The target is tail protein X from Pseudomonadota. Its binding site brings together two helical stretches, nearby strands and the adjoining loops.

Target sequence: MASTIQAIRHVTIEGERWDTIAWNYYGDPTAYGAIIEANPAANITPTLPAGVVLLIPILTLDEQAVQQSTSDLPPWKQ

Starting binder, a nanobody: QVQLVESGGGSVQAGGSLRLSCAASGSTFSINRYGWFRQAPGKEREGVAALYVLSGKTYYADSVKGRFTVSLDNAKNTVYLQMNSLKPEDTALYYCAADSKPSGPPLSPDYYDYWGQGTQVTVSA

Computed backbone of the complex, before any changes:
Amino acid sequence: MASTIQAIRHVTIEGERWDTIAWNYYGDPTAYGAIIEANPAANITPTLPAGVVLLIPILTLDEQAVQQSTSDLPPWKQ
Amino acid sequence: QVQLVESGGGSVQAGGSLRLSCAASGSTFSINRYGWFRQAPGKEREGVAALYVLSGKTYYADSVKGRFTVSLDNAKNTVYLQMNSLKPEDTALYYCAADSKPSGPPLSPDYYDYWGQGTQVTVSA
Repeated sequence: MASTIQAIRHVTIEGERWDTIAWNYYGDPTAYGAIIEANPAANITPTLPAGVVLLIPILTLDEQAVQQSTSDLPPWKQ
Repeated sequence: QVQLVESGGGSVQAGGSLRLSCAASGSTFSINRYGWFRQAPGKEREGVAALYVLSGKTYYADSVKGRFTVSLDNAKNTVYLQMNSLKPEDTALYYCAADSKPSGPPLSPDYYDYWGQGTQVTVSA
């Protein structure tokens, strides 16, 4: 039976940023909101201390479709 | 831990199309980014296309935008490169690459952990 993985785990290093994590996993530094929403216990600070376990949600189904929809809009309507 | 095997290379005339395949095996659940790279004789390996597994985001070299499309069949652990409107300048050995903890630019070969042995694409005028 195949398992569906909804998120993967990331352990932070000292000084890591939310946008850098989004860049590394998604190729899109603006996508960090999905990571924040998946980790409500994490402090929203500009940089993160080492050793924080973050769940990095899989966006290839619904979140990818939402991202593509917003990218079709003119910049002033986003 | 990850093996990548490219296929689909061959000879084609300019204006033709080819589809490359890259089958991944082993610890494929750890792969977060795939890349296609190419190297012509006497030149450095250059990035062609990349795909991020978790987001579906893709990147392309300017020289191939609008002509090449990268895609992933996650159920088969197979990444594809559809190459249309091929030019003699596209002649190269094409490599599939994968990265388990992506960092750095998507089209930089320095940041990929796993590599296939390559498949030759030859485009004649």

Numbering is sequential along each chain, not by an antibody scheme, and residues belong to the binder unless marked as the target's. At the start, Y52, L54, S55 and Y59 of CDR2 lie along target residues W23 to G27, with L54 also reaching a hydrophobic patch around target I8, I56 and I58. N32 of CDR1 meets target Y25, while P102 and P106 of CDR3 meet target N24 and W23, respectively. All structures and outcomes here are model predictions, untested by experiment.

Is complex formation with the target favoured or disfavoured by K57R/Y59P/P102E/G104L?

Prediction: Disfavoured, so the starting design stays. P59 loses the tyrosine's packing on target W23 and hydrogen bond to target G27, and E102 leaves target N24. The binder shifts, and new hydrogen bonds from R57 and S103 to the target backbone apparently fail to compensate.

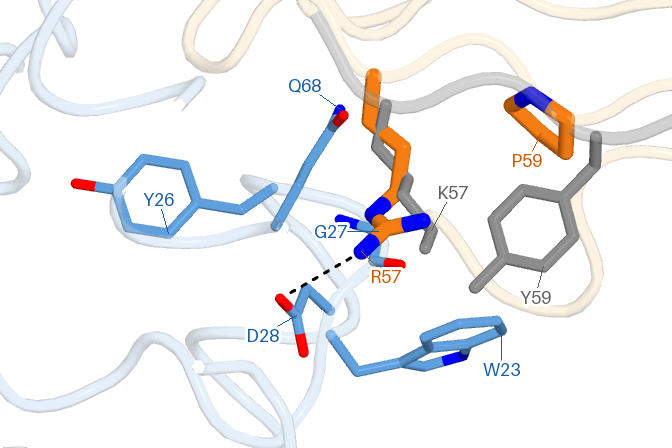
K57R/Y59P near target W23, G27 and D28, with old side chains gray, new ones orange and target residues blue. Each close-up shows one of several predicted models, with close polar atoms joined by dashes; only those that persist from model to model count as bonds in the text.

Does binding get worse or better with S55T/K101G/L107Y?

Prediction: Much worse, most likely. S55 normally hydrogen-bonds to the backbone of target Y26, whereas K101 and L107 make no lasting contact. The variant cannot be placed reliably on the target, leaving the cause open.

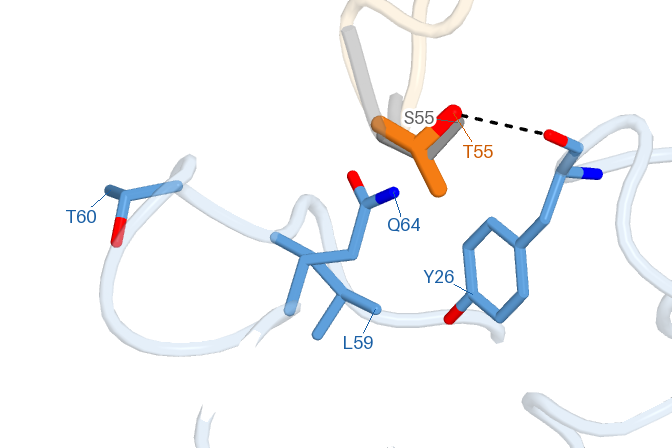
S55T near target Y26, L59 and T60.

Is the L54V/S55Q/Y59I/P106Y variant a stronger binder?

Prediction: No, far weaker, with no dependable binding geometry. Four contacting residues change together. Valine may be too short for the patch L54 fills, and isoleucine lacks the hydroxyl that links Y59 to target G27.

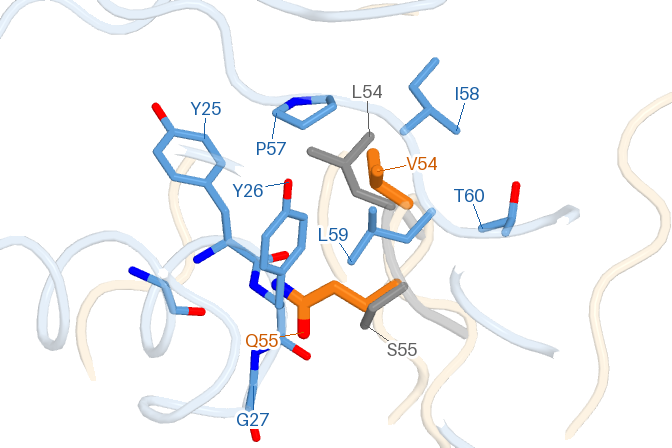
L54V/S55Q overlaid on the earlier design's pose, near target Y25, Y26 and I58.

Will the target be bound less tightly after N32T/Y52K/L54F/P102A?

Prediction: Yes, far less tightly, and no clear complex emerges. The Y52 ring lies against target Y25, Y26 and G27, a surface that may suit a flexible, charged lysine poorly. The other three mutations also alter contacting residues.

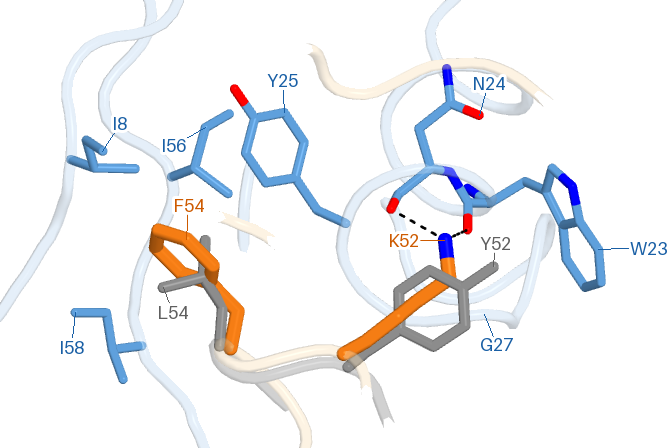
Y52K/L54F near target I8, Y25 and G27.

Can K57R/S100V/P105L/Y111D out-bind the best design so far?

Prediction: Yes, it can, and all four mutations carry forward. Where K57 only grazes the target, R57 in CDR2 forms a salt bridge with target D28. The G104 backbone also gains a hydrogen bond to target W23, while V100, L105 and D111 make little or no contact. The salt bridge plausibly helps, although K57R also appears in the first, unsuccessful variant.

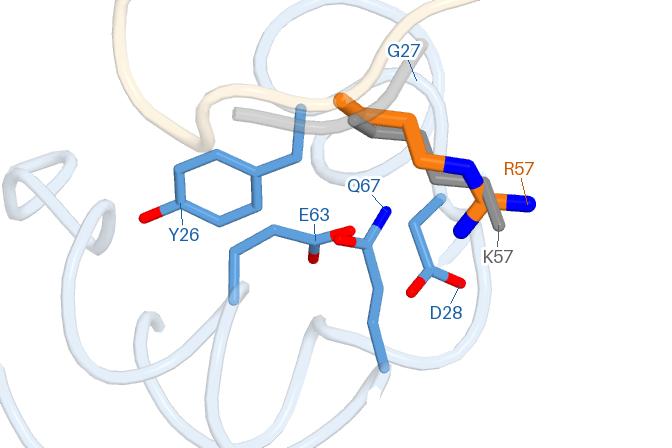
K57R near target Y26, G27 and D28.

Would ordering S55M/R57H/K101F give me a better binder than I have now?

Prediction: No, a worse binder, so it is set aside. M55 adds packing against target A31 and L59 but gives up the hydrogen bond to target Y26. The shorter, mostly neutral H57 touches target D28 without a salt bridge. These polar losses may outweigh the added packing.

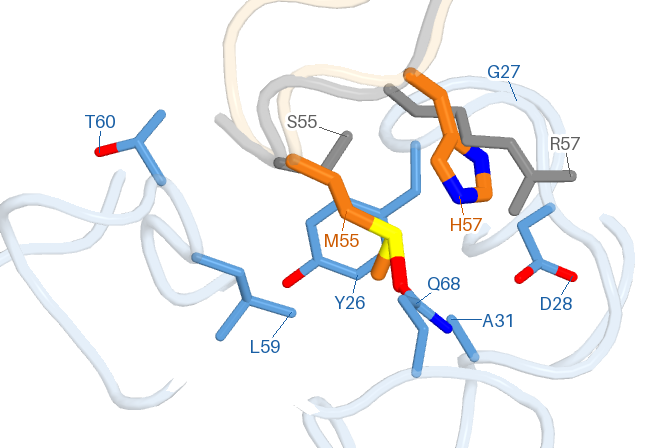
S55M/R57H near target Y26, D28, A31 and L59.

Is complex formation favoured or disfavoured by Y52N/L54W/S55I?

Prediction: Strongly disfavoured, with no convincing fit. The variant removes the Y52 ring and S55 hydroxyl that engage target Y26, and tryptophan may crowd the patch occupied by L54.

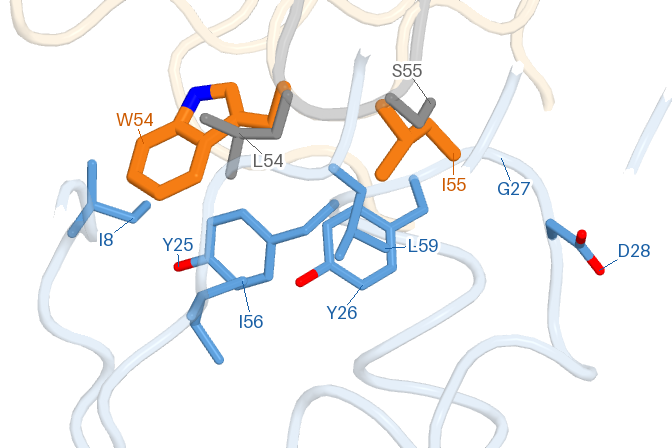
L54W/S55I overlaid on the earlier design's pose, near target I8, Y25 and Y26.

Does binding get worse or better with Y52F/S55T/S103R/L107Y?

Prediction: Much worse, most likely. Y52F and S55T are modest changes beside target Y26, and the two CDR3 positions have little or no contact beforehand. With no trustworthy placement, the contacts do not explain so large a drop.

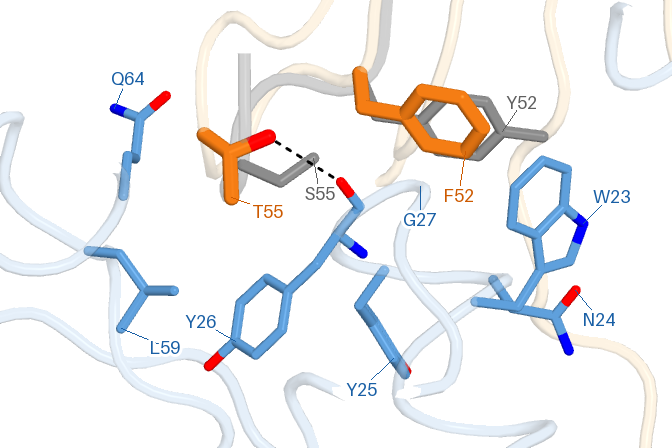
Y52F/S55T near target Y26, G27 and L59.

Is the Y52R/L54F/R57K/L105M variant a stronger binder?

Prediction: No, far weaker, and its position is uncertain. Y52R puts a charge where a ring meets target Y26 and G27. R57K keeps its charge, but lysine makes no salt bridge to target D28 in the starting design.

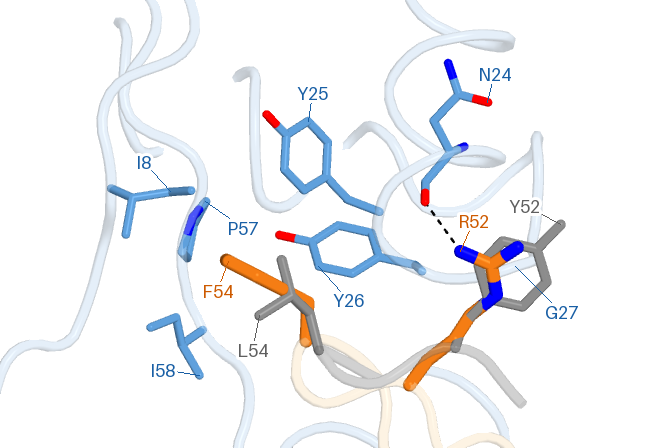
Y52R/L54F near target I8, Y26 and G27.

Will the target be bound less tightly after L54V/S55E/R57G/G104F?

Prediction: Yes, far less tightly, with no reliable complex. Valine shortens the hydrophobic side chain at 54, and glycine removes the partner of target D28. E55 might also be repelled by that aspartate.

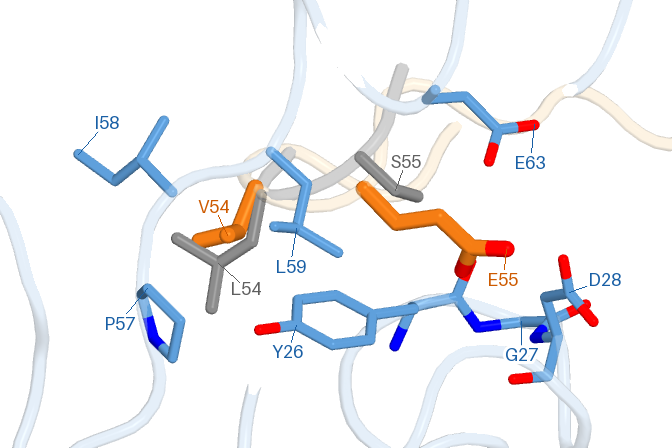
L54V/S55E overlaid on the earlier design's pose, near target Y26, D28 and I58.

Can L54F/R57H/P102A/L105G out-bind the best design so far?

Prediction: No, it falls far short and finds no settled orientation. Possible costs include extra bulk at 54, loss of the salt bridge to target D28, and removal of the proline ring resting on target N24 and Y25.

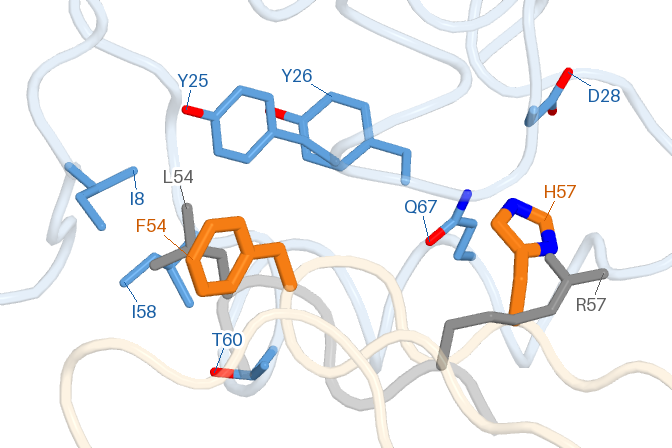
L54F/R57H near target I8, Y26 and D28.

Would ordering Y52F/S55P/R57G/L105T give me a better binder?

Prediction: No, a much worse one, without a credible docked structure. The side chains that bond to target Y26 and D28 both disappear, and proline may distort CDR2.

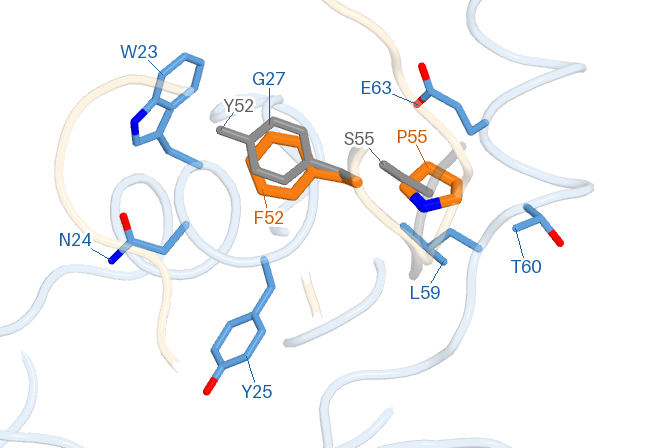
Y52F/S55P overlaid on the earlier design's pose, near target Y25, G27 and L59.

Is complex formation favoured or disfavoured by S55T/P102R/G104A?

Prediction: Disfavoured. T55 keeps the hydrogen bond to target Y26 and adds packing on target L59. The R102 backbone bonds to target N24, and A104 retains the bond to target W23. These contacts do not explain the decline, though losing proline might loosen CDR3.

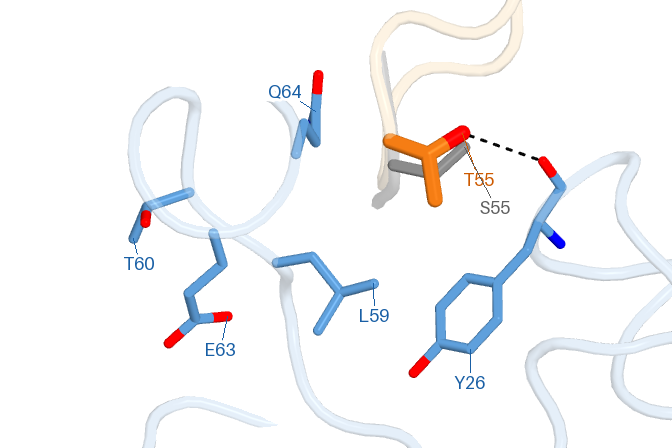
S55T near target Y26, L59 and T60.

Does binding get worse or better with Y52G/L54Y/Y59F?

Prediction: Much worse, most likely, with no well-defined complex. Glycine removes the ring lying on target Y26 and G27, tyrosine brings bulk and polarity to the hydrophobic patch, and F59 lacks the hydroxyl that bonds to target G27. Any of these could contribute.

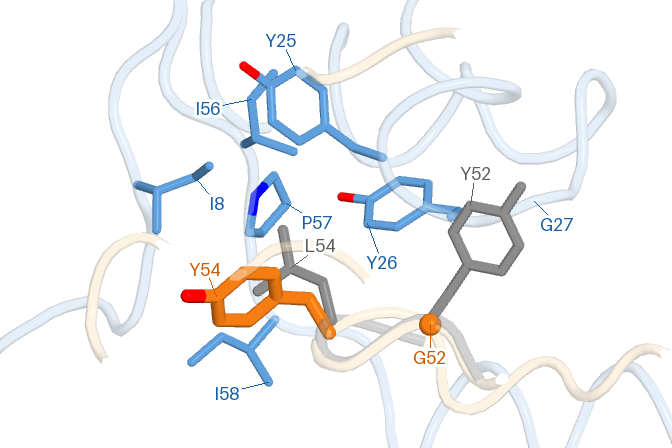
Y52G/L54Y overlaid on the earlier design's pose, near target I8, Y26 and G27.

Is the D99N/K101T/S103G variant a stronger binder?

Prediction: Yes, stronger, and all three CDR3 mutations carry forward. N99 makes no lasting contact, T101 loses the lysine's faint contact with target H10 and Y25, and G103, like serine, only brushes target N24. Elsewhere, N32 gains a hydrogen bond to the backbone of target N24. The benefit may be indirect, through loop shape or charge.

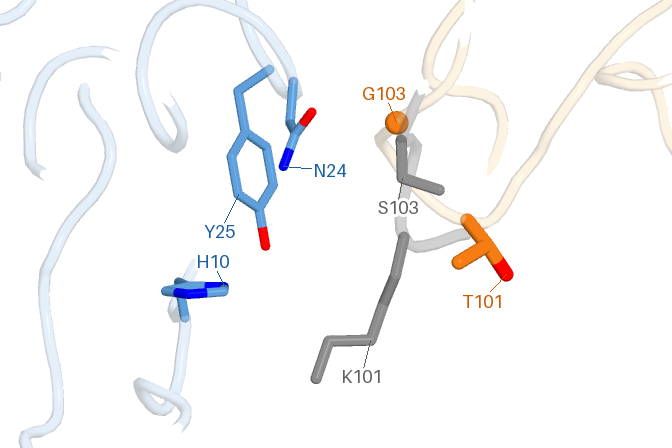
K101T/S103G near target H10, N24 and Y25.

Will the target be bound less tightly after Y52F/L54I/S55T?

Prediction: Yes, far less tightly, with no secure placement. All three mutations are conservative, but all three original residues touch target Y26. Adjacent beta-branched side chains may disturb the backbone hydrogen bonds from position 54 to target L59 and T60.

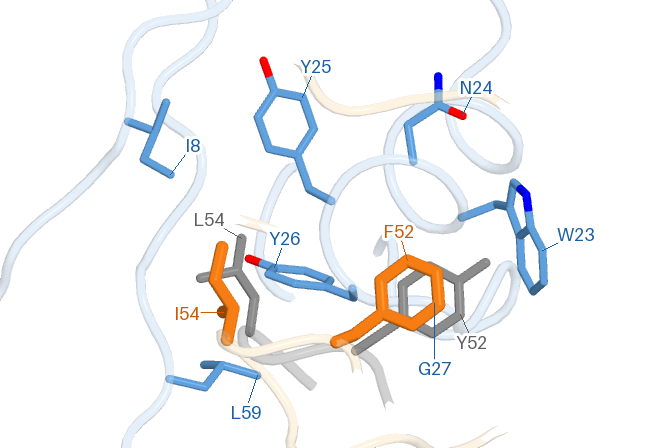
Y52F/L54I near target I8, Y26 and L59.

Can N32R/S55D/L105I out-bind the best design so far?

Prediction: No, it falls far short, and its binding geometry is unresolved. N32 and S55 hydrogen-bond to the backbone of target N24 and Y26, respectively. Arginine may be too long for the first role, and charged aspartate cannot donate a hydrogen bond as serine can.

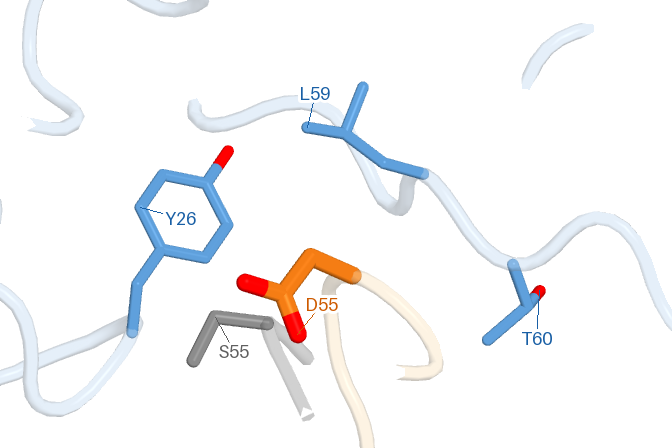
S55D near target Y26, L59 and T60.

Would ordering S55T/R57K/G103R give me a better binder?

Prediction: No, a worse binder. T55 preserves the bond to target Y26, but K57 loses the salt bridge to target D28, suggesting that positive charge alone is not enough. The binder also shifts, and N32 loses its bond to target N24.

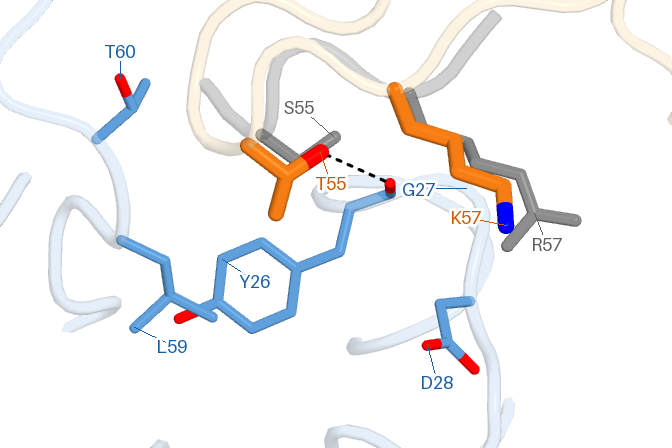
S55T/R57K near target Y26, G27 and D28.

Is complex formation favoured or disfavoured by L54F/P102I/G103M/G104D?

Prediction: Strongly disfavoured. F54 keeps the leucine's contacts and adds target I56, I102 reaches target H10, and D104 adds a hydrogen bond to target W23. The binder shifts and the N32 bond to target N24 is lost, but the contacts alone do not account for so large a decline.

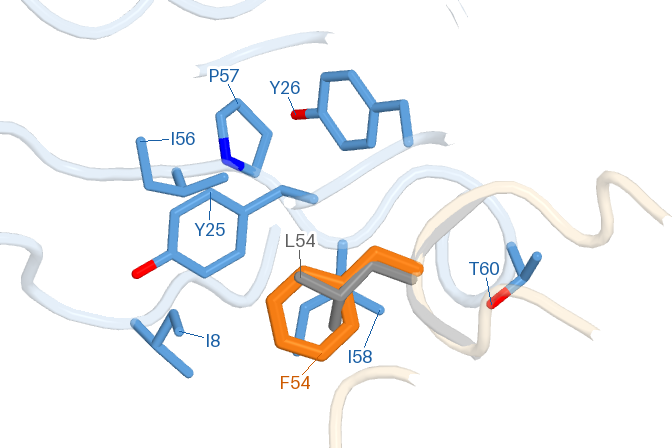
L54F near target I8, Y25, Y26, I56 and I58.

The best design overall carries K57R/D99N/S100V/K101T/S103G/P105L/Y111D. It is predicted to bind far better than the start, with moderate confidence in its modelled interface.

Final sequence: QVQLVESGGGSVQAGGSLRLSCAASGSTFSINRYGWFRQAPGKEREGVAALYVLSGRTYYADSVKGRFTVSLDNAKNTVYLQMNSLKPEDTALYYCAANVTPGGLPLSPDDYDYWGQGTQVTVSA

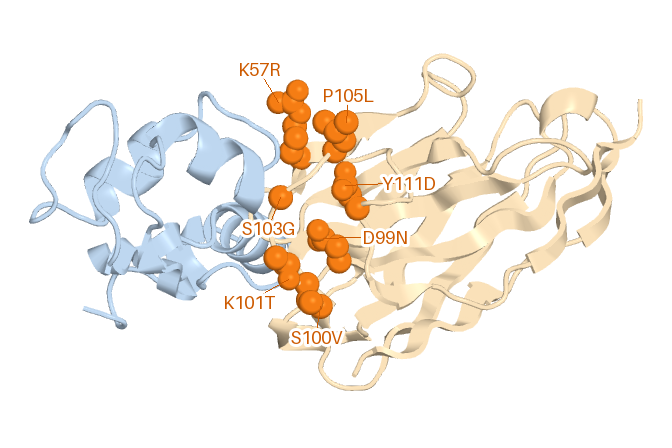
The final complex, with the target pale blue, the binder pale orange and side chains that differ from the start as orange spheres.

For this target, the predictions favour an interface carried by CDR2. Leucine at 54 fits against target I8, Y25, Y26 and I58 while its backbone pairs with target L59 and T60. Tyrosine at 52 covers target Y26 and G27, and a small serine at 55 bonds to the backbone of target Y26. Arginine at 57 pairs with target D28, and tyrosine at 59 offers a ring to target W23 and a hydroxyl to target G27. Around this core, N32, P102, G104 and P106 hold target W23 to Y25.

The predictions argue against resizing or reshaping L54, replacing either tyrosine, enlarging S55, or giving up R57 or P102, although mutations always come in groups and no single effect is isolated. They favour keeping that core intact and varying CDR3 positions that make little contact with the target.